The target was an MD-2-related lipid-recognition domain-containing protein from Sophophora: MQHCTGGLTVLTAFVGICQLAASLNAKAKSWTYTLQETSCRSSDESIIKAETRIERMGRGEFGLSGSLTLAVQLPEDLEVEVLAYRSTDGGANYKLQPYSLQRQGIYAAINSFYKDMIMESAANCSNFPQFKDKLTVVEPHTFTFERCQVSTDAFPQYVPDGFYKLNFVTYGLVEFVWELILTIEKKTF

The starting design was a 65-residue minibinder: KKKLILKIIEIILTIYFIILEIIYKYLIKNTNNKETKKQIRELYKEAIDQLEEMEMQVWFEILNA

Predicted structure:
Amino acid sequence: MQHCTGGLTVLTAFVGICQLAASLNAKAKSWTYTLQETSCRSSDESIIKAETRIERMGRGEFGLSGSLTLAVQLPEDLEVEVLAYRSTDGGANYKLQPYSLQRQGIYAAINSFYKDMIMESAANCSNFPQFKDKLTVVEPHTFTFERCQVSTDAFPQYVPDGFYKLNFVTYGLVEFVWELILTIEKKTF
Amino acid sequence: KKKLILKIIEIILTIYFIILEIIYKYLIKNTNNKETKKQIRELYKEAIDQLEEMEMQVWFEILNA
Repeated sequence: MQHCTGGLTVLTAFVGICQLAASLNAKAKSWTYTLQETSCRSSDESIIKAETRIERMGRGEFGLSGSLTLAVQLPEDLEVEVLAYRSTDGGANYKLQPYSLQRQGIYAAINSFYKDMIMESAANCSNFPQFKDKLTVVEPHTFTFERCQVSTDAFPQYVPDGFYKLNFVTYGLVEFVWELILTIEKKTF
Repeated sequence: KKKLILKIIEIILTIYFIILEIIYKYLIKNTNNKETKKQIRELYKEAIDQLEEMEMQVWFEILNA
């Protein structure tokens, strides 16, 4: 008798706590971001060439626009990493963060990071690849994108404030570097 | 396995954020001293910064797993 009553009370409390956590975890993000600057360079523009810019979308919103021309089939052994730097002094000094997208094969990154974090947001603003399961080949192509904004849905609920510098770097046949500077701020209501 | 454990840690961090915010709001509401309120805000900011850095590290470990 006592076992049943005590067990039910604990279970009810546990379920209630889990439901509250799940409900709050589904909340809109505590932060917003604003694109500030972008640049890119390629060690061999006959293989990969890109032009990127930040465009105003109105009401203080900005999007990423430009093109990326791939002149050869994307090599299977090309690797990529994404390094993050953070500034708390308005972009004057950046510190390398302990978190990154680890150096890995570019197809692995396409099938994980791009697929999970970028692909849906890219659908209506670009001709970047759209696929359901796995992308195993990227043929030579010119990709275009116009005022793309990446949704925060797949990103953490909480992110430290500041200026961020993200460096996307490839290794292998071509060294392509894409730099993106953005600000992250807590939402005010 | 490892990915599941990391996702459980992420949920635990979310609970810590909720608890910390509740404590902060209670302390601010029930403190009249201006200097004490300033100290509470500074401690809260430091705690939030630490939790946010942990959240980022967990998120990237999930992403890289």

The site lay mainly on the target's loops, around Pro98 to Gln102 and Phe155 to Pro160, with Lys186 on a nearby strand. The binder met it chiefly through its second helix, from Glu52 to Asn64, while Phe17 and Ile18 of the first helix rested on the target's Tyr158 and Leu24, respectively. All structures and binding effects described here were computed, and none was tested by experiment. Each round altered the best design so far, called the template, and was judged against it.

The first round combined I15E, E52R and E53M, and the predicted effect was negative. No reliable pose emerged. The binder's Glu52 had formed a salt bridge with the target's Lys186, so arginine probably replaced attraction with repulsion, although the other two substitutions, both at marginal contacts, may have contributed.

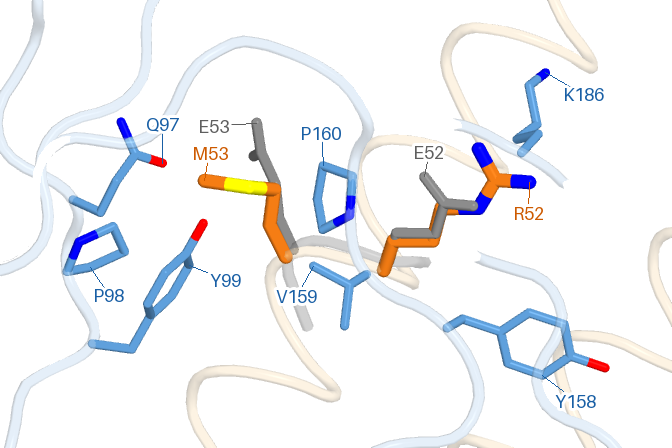
E52R and E53M near the target's Tyr99, Pro160 and Lys186, with old side chains gray, new ones orange and target residues blue. Throughout, dashed lines are the polar contacts of just the one model drawn; a bond that most other predictions lack is treated as absent in the text.

Round two, F60Y, was expected to hurt. Phe60, on the second helix, had lain against the target's Tyr99 and Ser100, and with tyrosine the binder could not be placed with confidence. The added hydroxyl may have lacked room or a hydrogen-bonding partner.

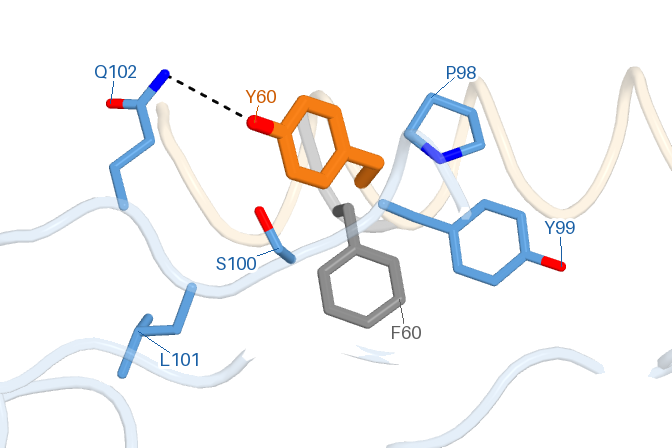
F60Y beside the target's Tyr99 and Ser100.

With W59L and F60M in round three, the modelled interface deteriorated and the pose became uncertain. Trp59 had covered the target's Met117, Phe155 and Pro156. Both replacements were hydrophobic, but together they gave up broad, flat rings that probably fitted this surface better.

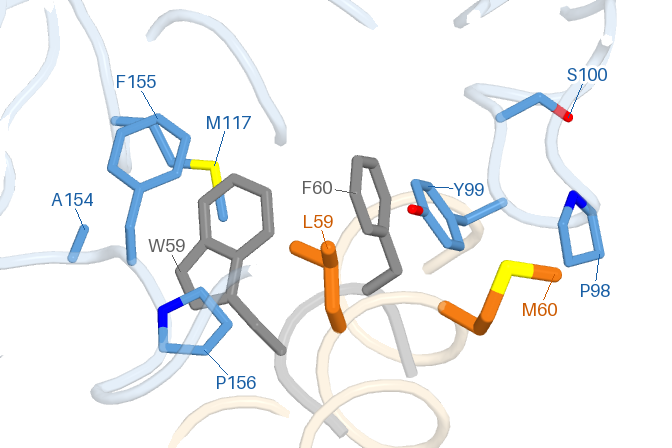
W59L and F60M among the target's Tyr99, Met117, Phe155 and Pro156.

Round four brought E52Q, W59Y and F60L, a set expected to reduce affinity. It removed the charge facing the target's Lys186 and shrank both aromatic side chains. Any of these changes could have accounted for the lack of a dependable pose.

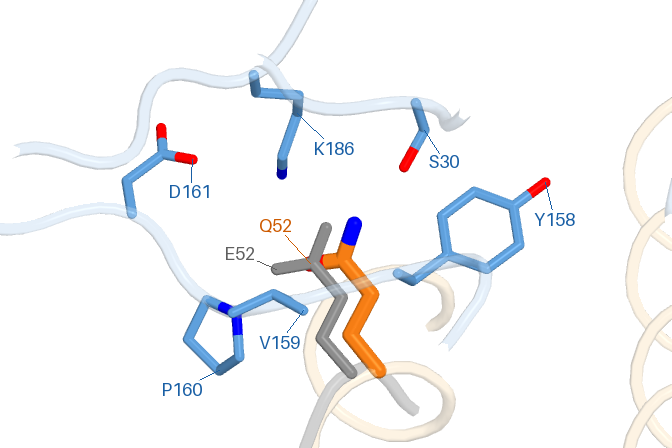
E52Q near the target's Tyr158, Pro160 and Lys186.

For M56Y, in round five, the predicted effect was negative. Met56 had nestled among the target's Tyr99, Pro156, Val159 and Pro160. A flexible methionine can adapt to such a hollow, whereas the rigid, bulkier ring presumably could not, and the model settled on no convincing arrangement.

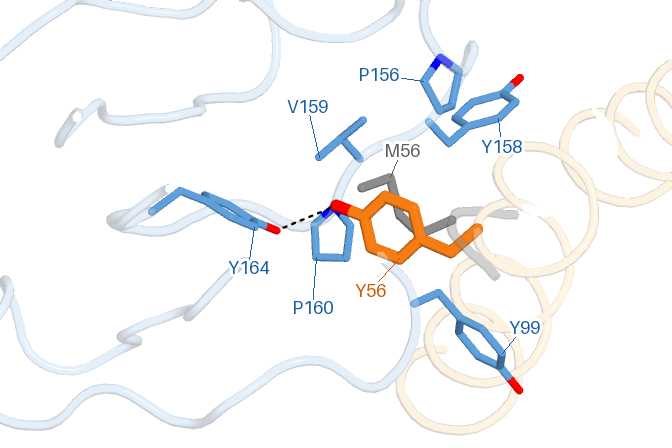
M56Y among the target's Tyr99, Pro156, Val159 and Pro160.

N64R followed in round six and was expected to hurt. Near the end of the second helix, Asn64 had hydrogen-bonded to the backbone of the target's Ser100 and Gln102. Arginine left the placement in doubt, perhaps because it was too long to reproduce these close-range bonds.

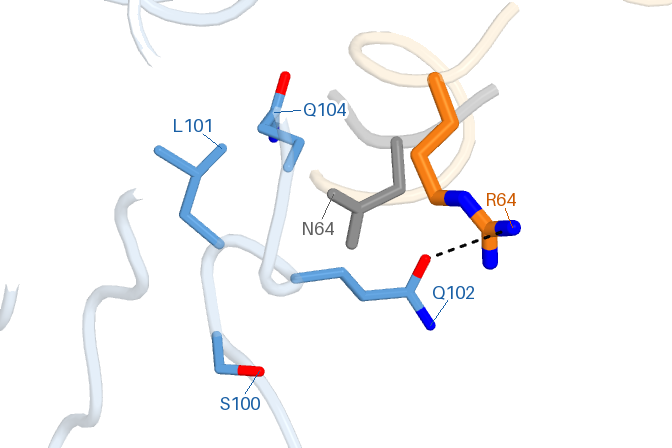
N64R beside the target's Ser100 and Gln102.

Round seven tested T14Q on the first helix, and the predicted effect was neutral. Threonine had only grazed the target's Asn25, while glutamine lay against it and formed a hydrogen bond. Exposed hydrogen bonds often yield little because they replace bonds to water. The starting design remained the template.

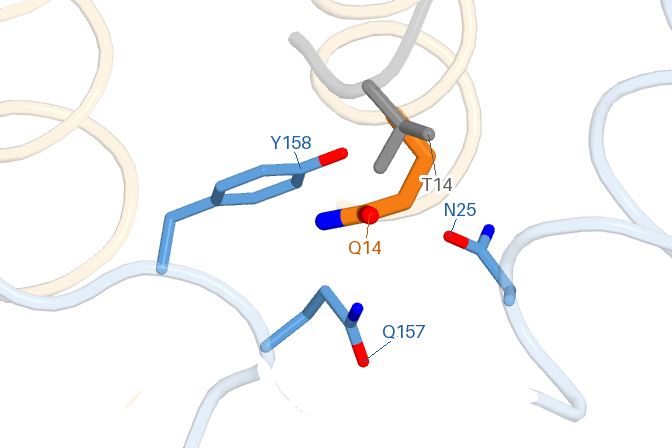
T14Q near the target's Asn25, Gln157 and Tyr158.

Under E55L and F60L, in round eight, the modelled interaction grew weaker, with no trustworthy pose. Glu55 had leaned on the target's Pro156 and Tyr158 and hydrogen-bonded to the backbone of Gln157. Leucine could not make that side-chain bond, but the simultaneous loss of the Phe60 ring left the cause unresolved.

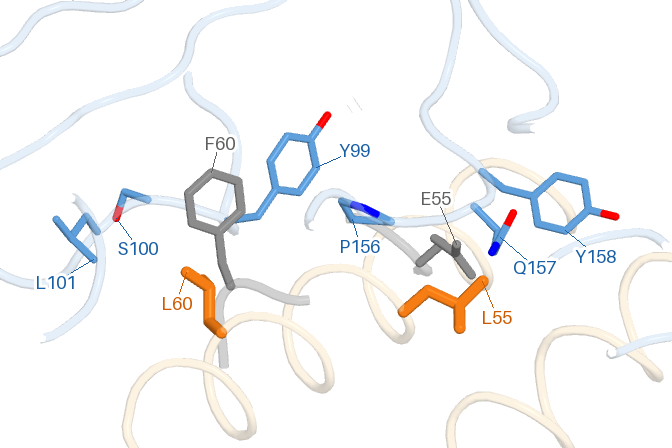
E55L and F60L near the target's Tyr99, Pro156 and Gln157.

Round nine introduced L63Q, which was expected to enhance affinity. Leu63 had packed against the target's Leu101 and Phe113, whereas glutamine merely brushed Leu101 and Met117. These sparser contacts did not explain the gain. The variant became the template.

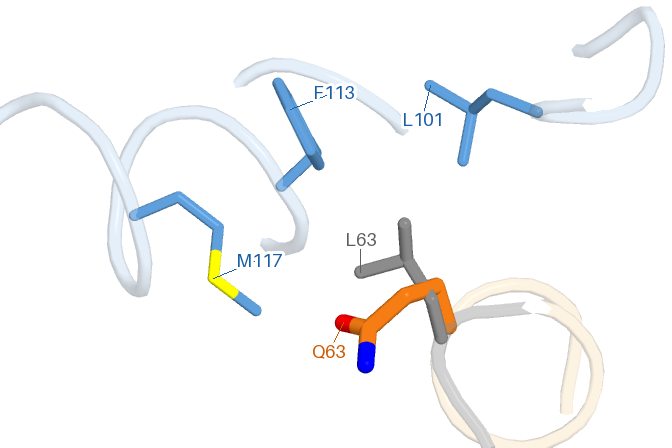
L63Q beside the target's Leu101, Phe113 and Met117.

In round ten, E53I, E55M and F60L made the modelled interface deteriorate sharply, and no credible pose remained. Glu53 had been marginal, but Glu55 had bonded to the backbone of the target's Gln157 and Tyr158. As in round eight, a polar contact and the Phe60 ring were removed together, so their effects could not be separated.

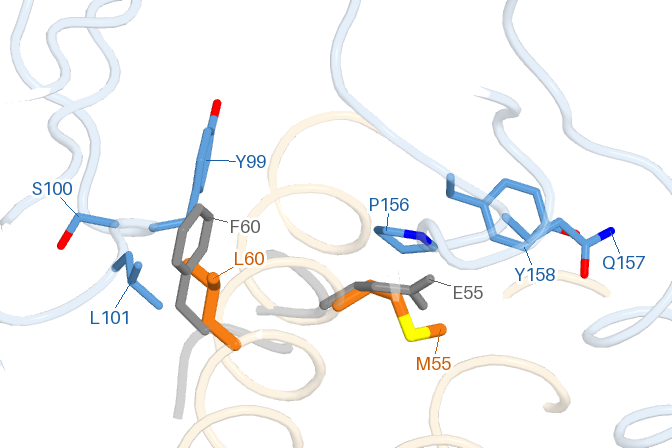
E55M and F60L near the target's Tyr99, Gln157 and Tyr158.

E10D, in round eleven, left the modelled interaction essentially unchanged and was not kept. Neither acid had a steady contact with the target from this first-helix position. The binder's Glu55 lost its bonds to the target backbone, apparently at little net cost.

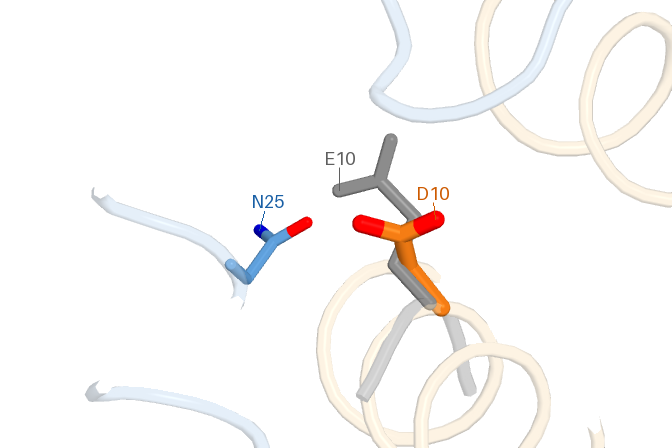
E10D with the target's Asn25.

Round twelve paired I11K with E53Q, and the predicted effect was positive. Position 11 had no lasting target contact before or after. Gln53, however, hydrogen-bonded to the target's Gln97 and Tyr99 and packed against Tyr99 and Pro160, all barely reached by glutamate. The binder's Asp49 also gained a salt bridge with the target's Arg86. An amide, able both to donate and to accept hydrogen bonds, plausibly suited this spot, though neither substitution was tested alone. Both entered the template.

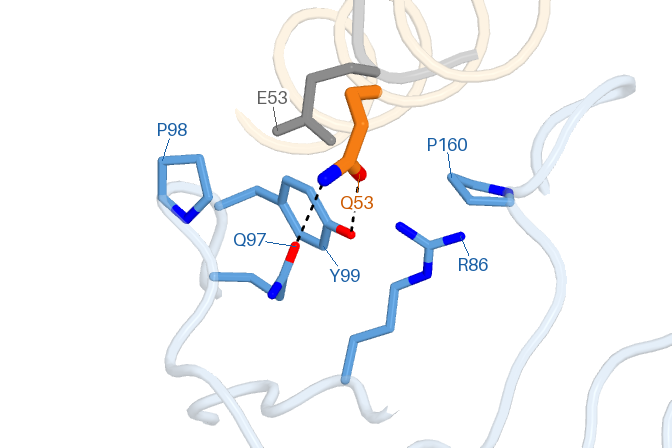
E53Q among the target's Gln97, Tyr99 and Pro160.

E52D alone, in round thirteen, was expected to reduce affinity. The shorter acid kept the salt bridge with the target's Lys186 but lost contact with Tyr158. The binder's Glu55 also lost its backbone bonds, and its Asp49 came close to the target's like-charged Asp161. Preserving the charge was apparently insufficient in this setting.

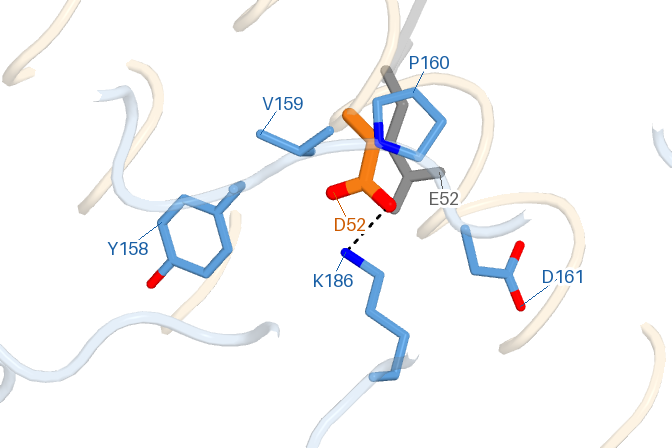
E52D near the target's Tyr158, Asp161 and Lys186.

Round fourteen combined F17H, K25Q and E52D, and the modelled interaction became stronger. His17 rested on the target's Tyr158 as phenylalanine had, and position 25 stayed clear of the target. This time Asp52 retained both Lys186 and Tyr158. The binder's Thr14 and Ile18 also reached Tyr158, while Glu55 lost touch with it. Since E52D alone had been unfavorable, one or both companions probably made the difference, perhaps by resettling the first helix. All three were carried forward.

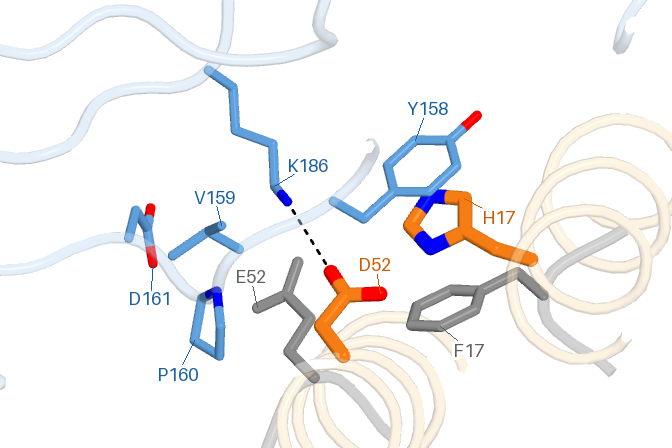
E52D and F17H near the target's Tyr158, Pro160 and Lys186.

When round fifteen applied E10D to this template, it was expected to hurt. Glu10 had just reached the target's Pro156, whereas aspartate made no steady contact. The binder's Thr14 and Ile18 also slipped off Tyr158, suggesting a looser fit for the first helix.

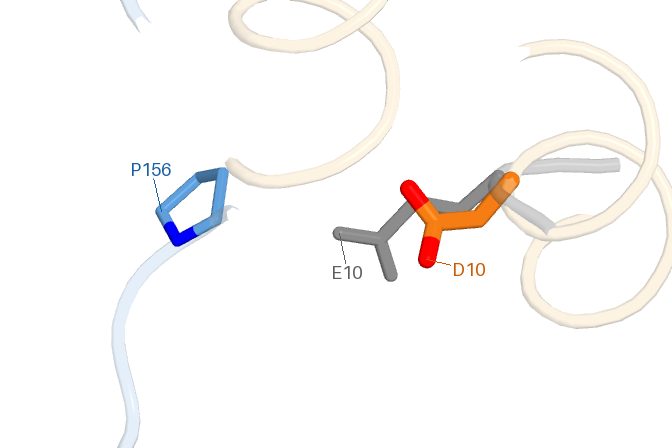
E10D with the target's Pro156.

For D52R, Q57M and F60A, in round sixteen, the predicted effect was strongly negative, and the pose was unreliable. Arginine put a positive charge opposite the target's Lys186, methionine replaced a glutamine resting on Tyr99, and alanine removed the ring covering Tyr99, Ser100 and Leu101. The charge reversal and lost ring were plausible causes, though neither was isolated.

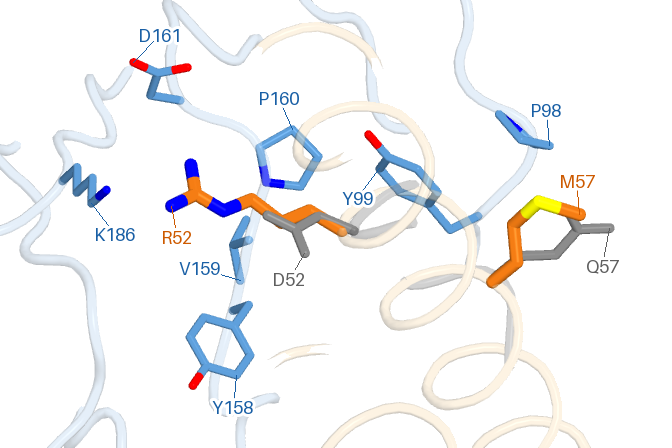
D52R and Q57M near the target's Pro98, Tyr99 and Lys186.

Round seventeen joined E10D with L13A, and the modelled interface improved. Leu13 had made no steady contact, but Ala13 packed against the target's Tyr158. Asp10 now formed a salt bridge with the target's Lys29 and a hydrogen bond to the backbone of Gln157, while the binder's Lys11 bonded to the backbone of Leu24. Because E10D alone had been unfavorable on the same template, L13A evidently turned the result, perhaps by letting the helix approach more closely. Both substitutions were kept.

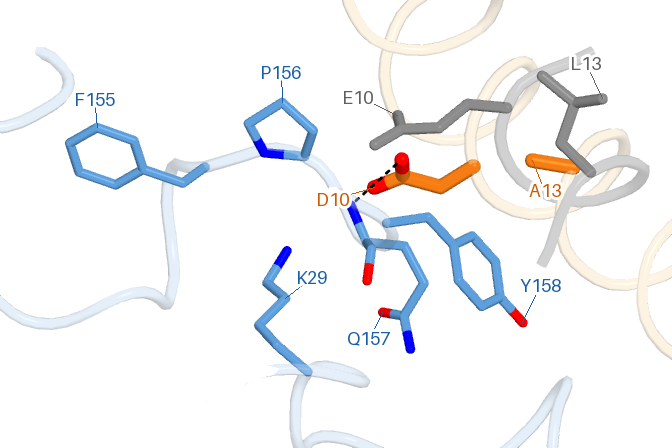
E10D and L13A near the target's Lys29, Gln157 and Tyr158.

This design was the best overall, predicted to be far better than the start and with a confidently modelled interface. It carried E10D, I11K, L13A, F17H, K25Q, E52D, E53Q and L63Q: KKKLILKIIDKIATIYHIILEIIYQYLIKNTNNKETKKQIRELYKEAIDQLDQMEMQVWFEIQNA

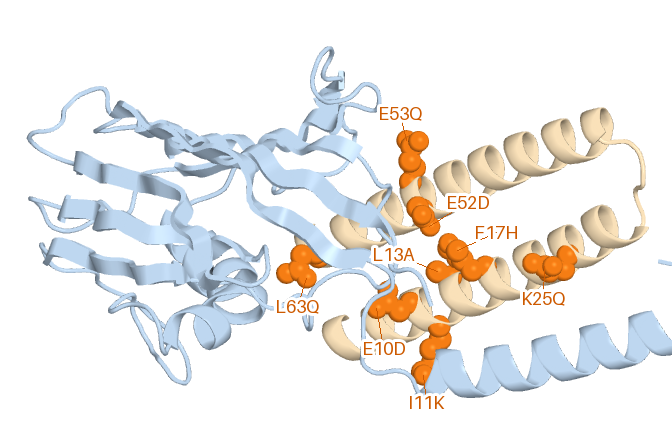
The final complex, with the target pale blue, the binder pale orange and side chains differing from the start as orange spheres.

For this target, the predictions favored a second helix with flexible Met56 and aromatic Trp59 and Phe60 covering the target's Tyr99 and the surface around Pro156. Around that core they favored an acid at binder position 52 facing Lys186, Glu55 and the short amide of Asn64 next to the target's loop backbones, and glutamine at 53 and 63. The evidence for positions 53, 55 and 59 came only from combined substitutions.

On the first helix, the models preferred a small Ala13 with Thr14 and His17 against the target's Tyr158, flanked by Asp10 facing Lys29 and Lys11 beside Leu24. Aspartate at 10 or 52 was favored only with accompanying changes. The predictions argued against tyrosine at 56 or 60, arginine at 64, and combinations that shrank the aromatic pair, made position 55 hydrophobic or removed the negative charge at 52.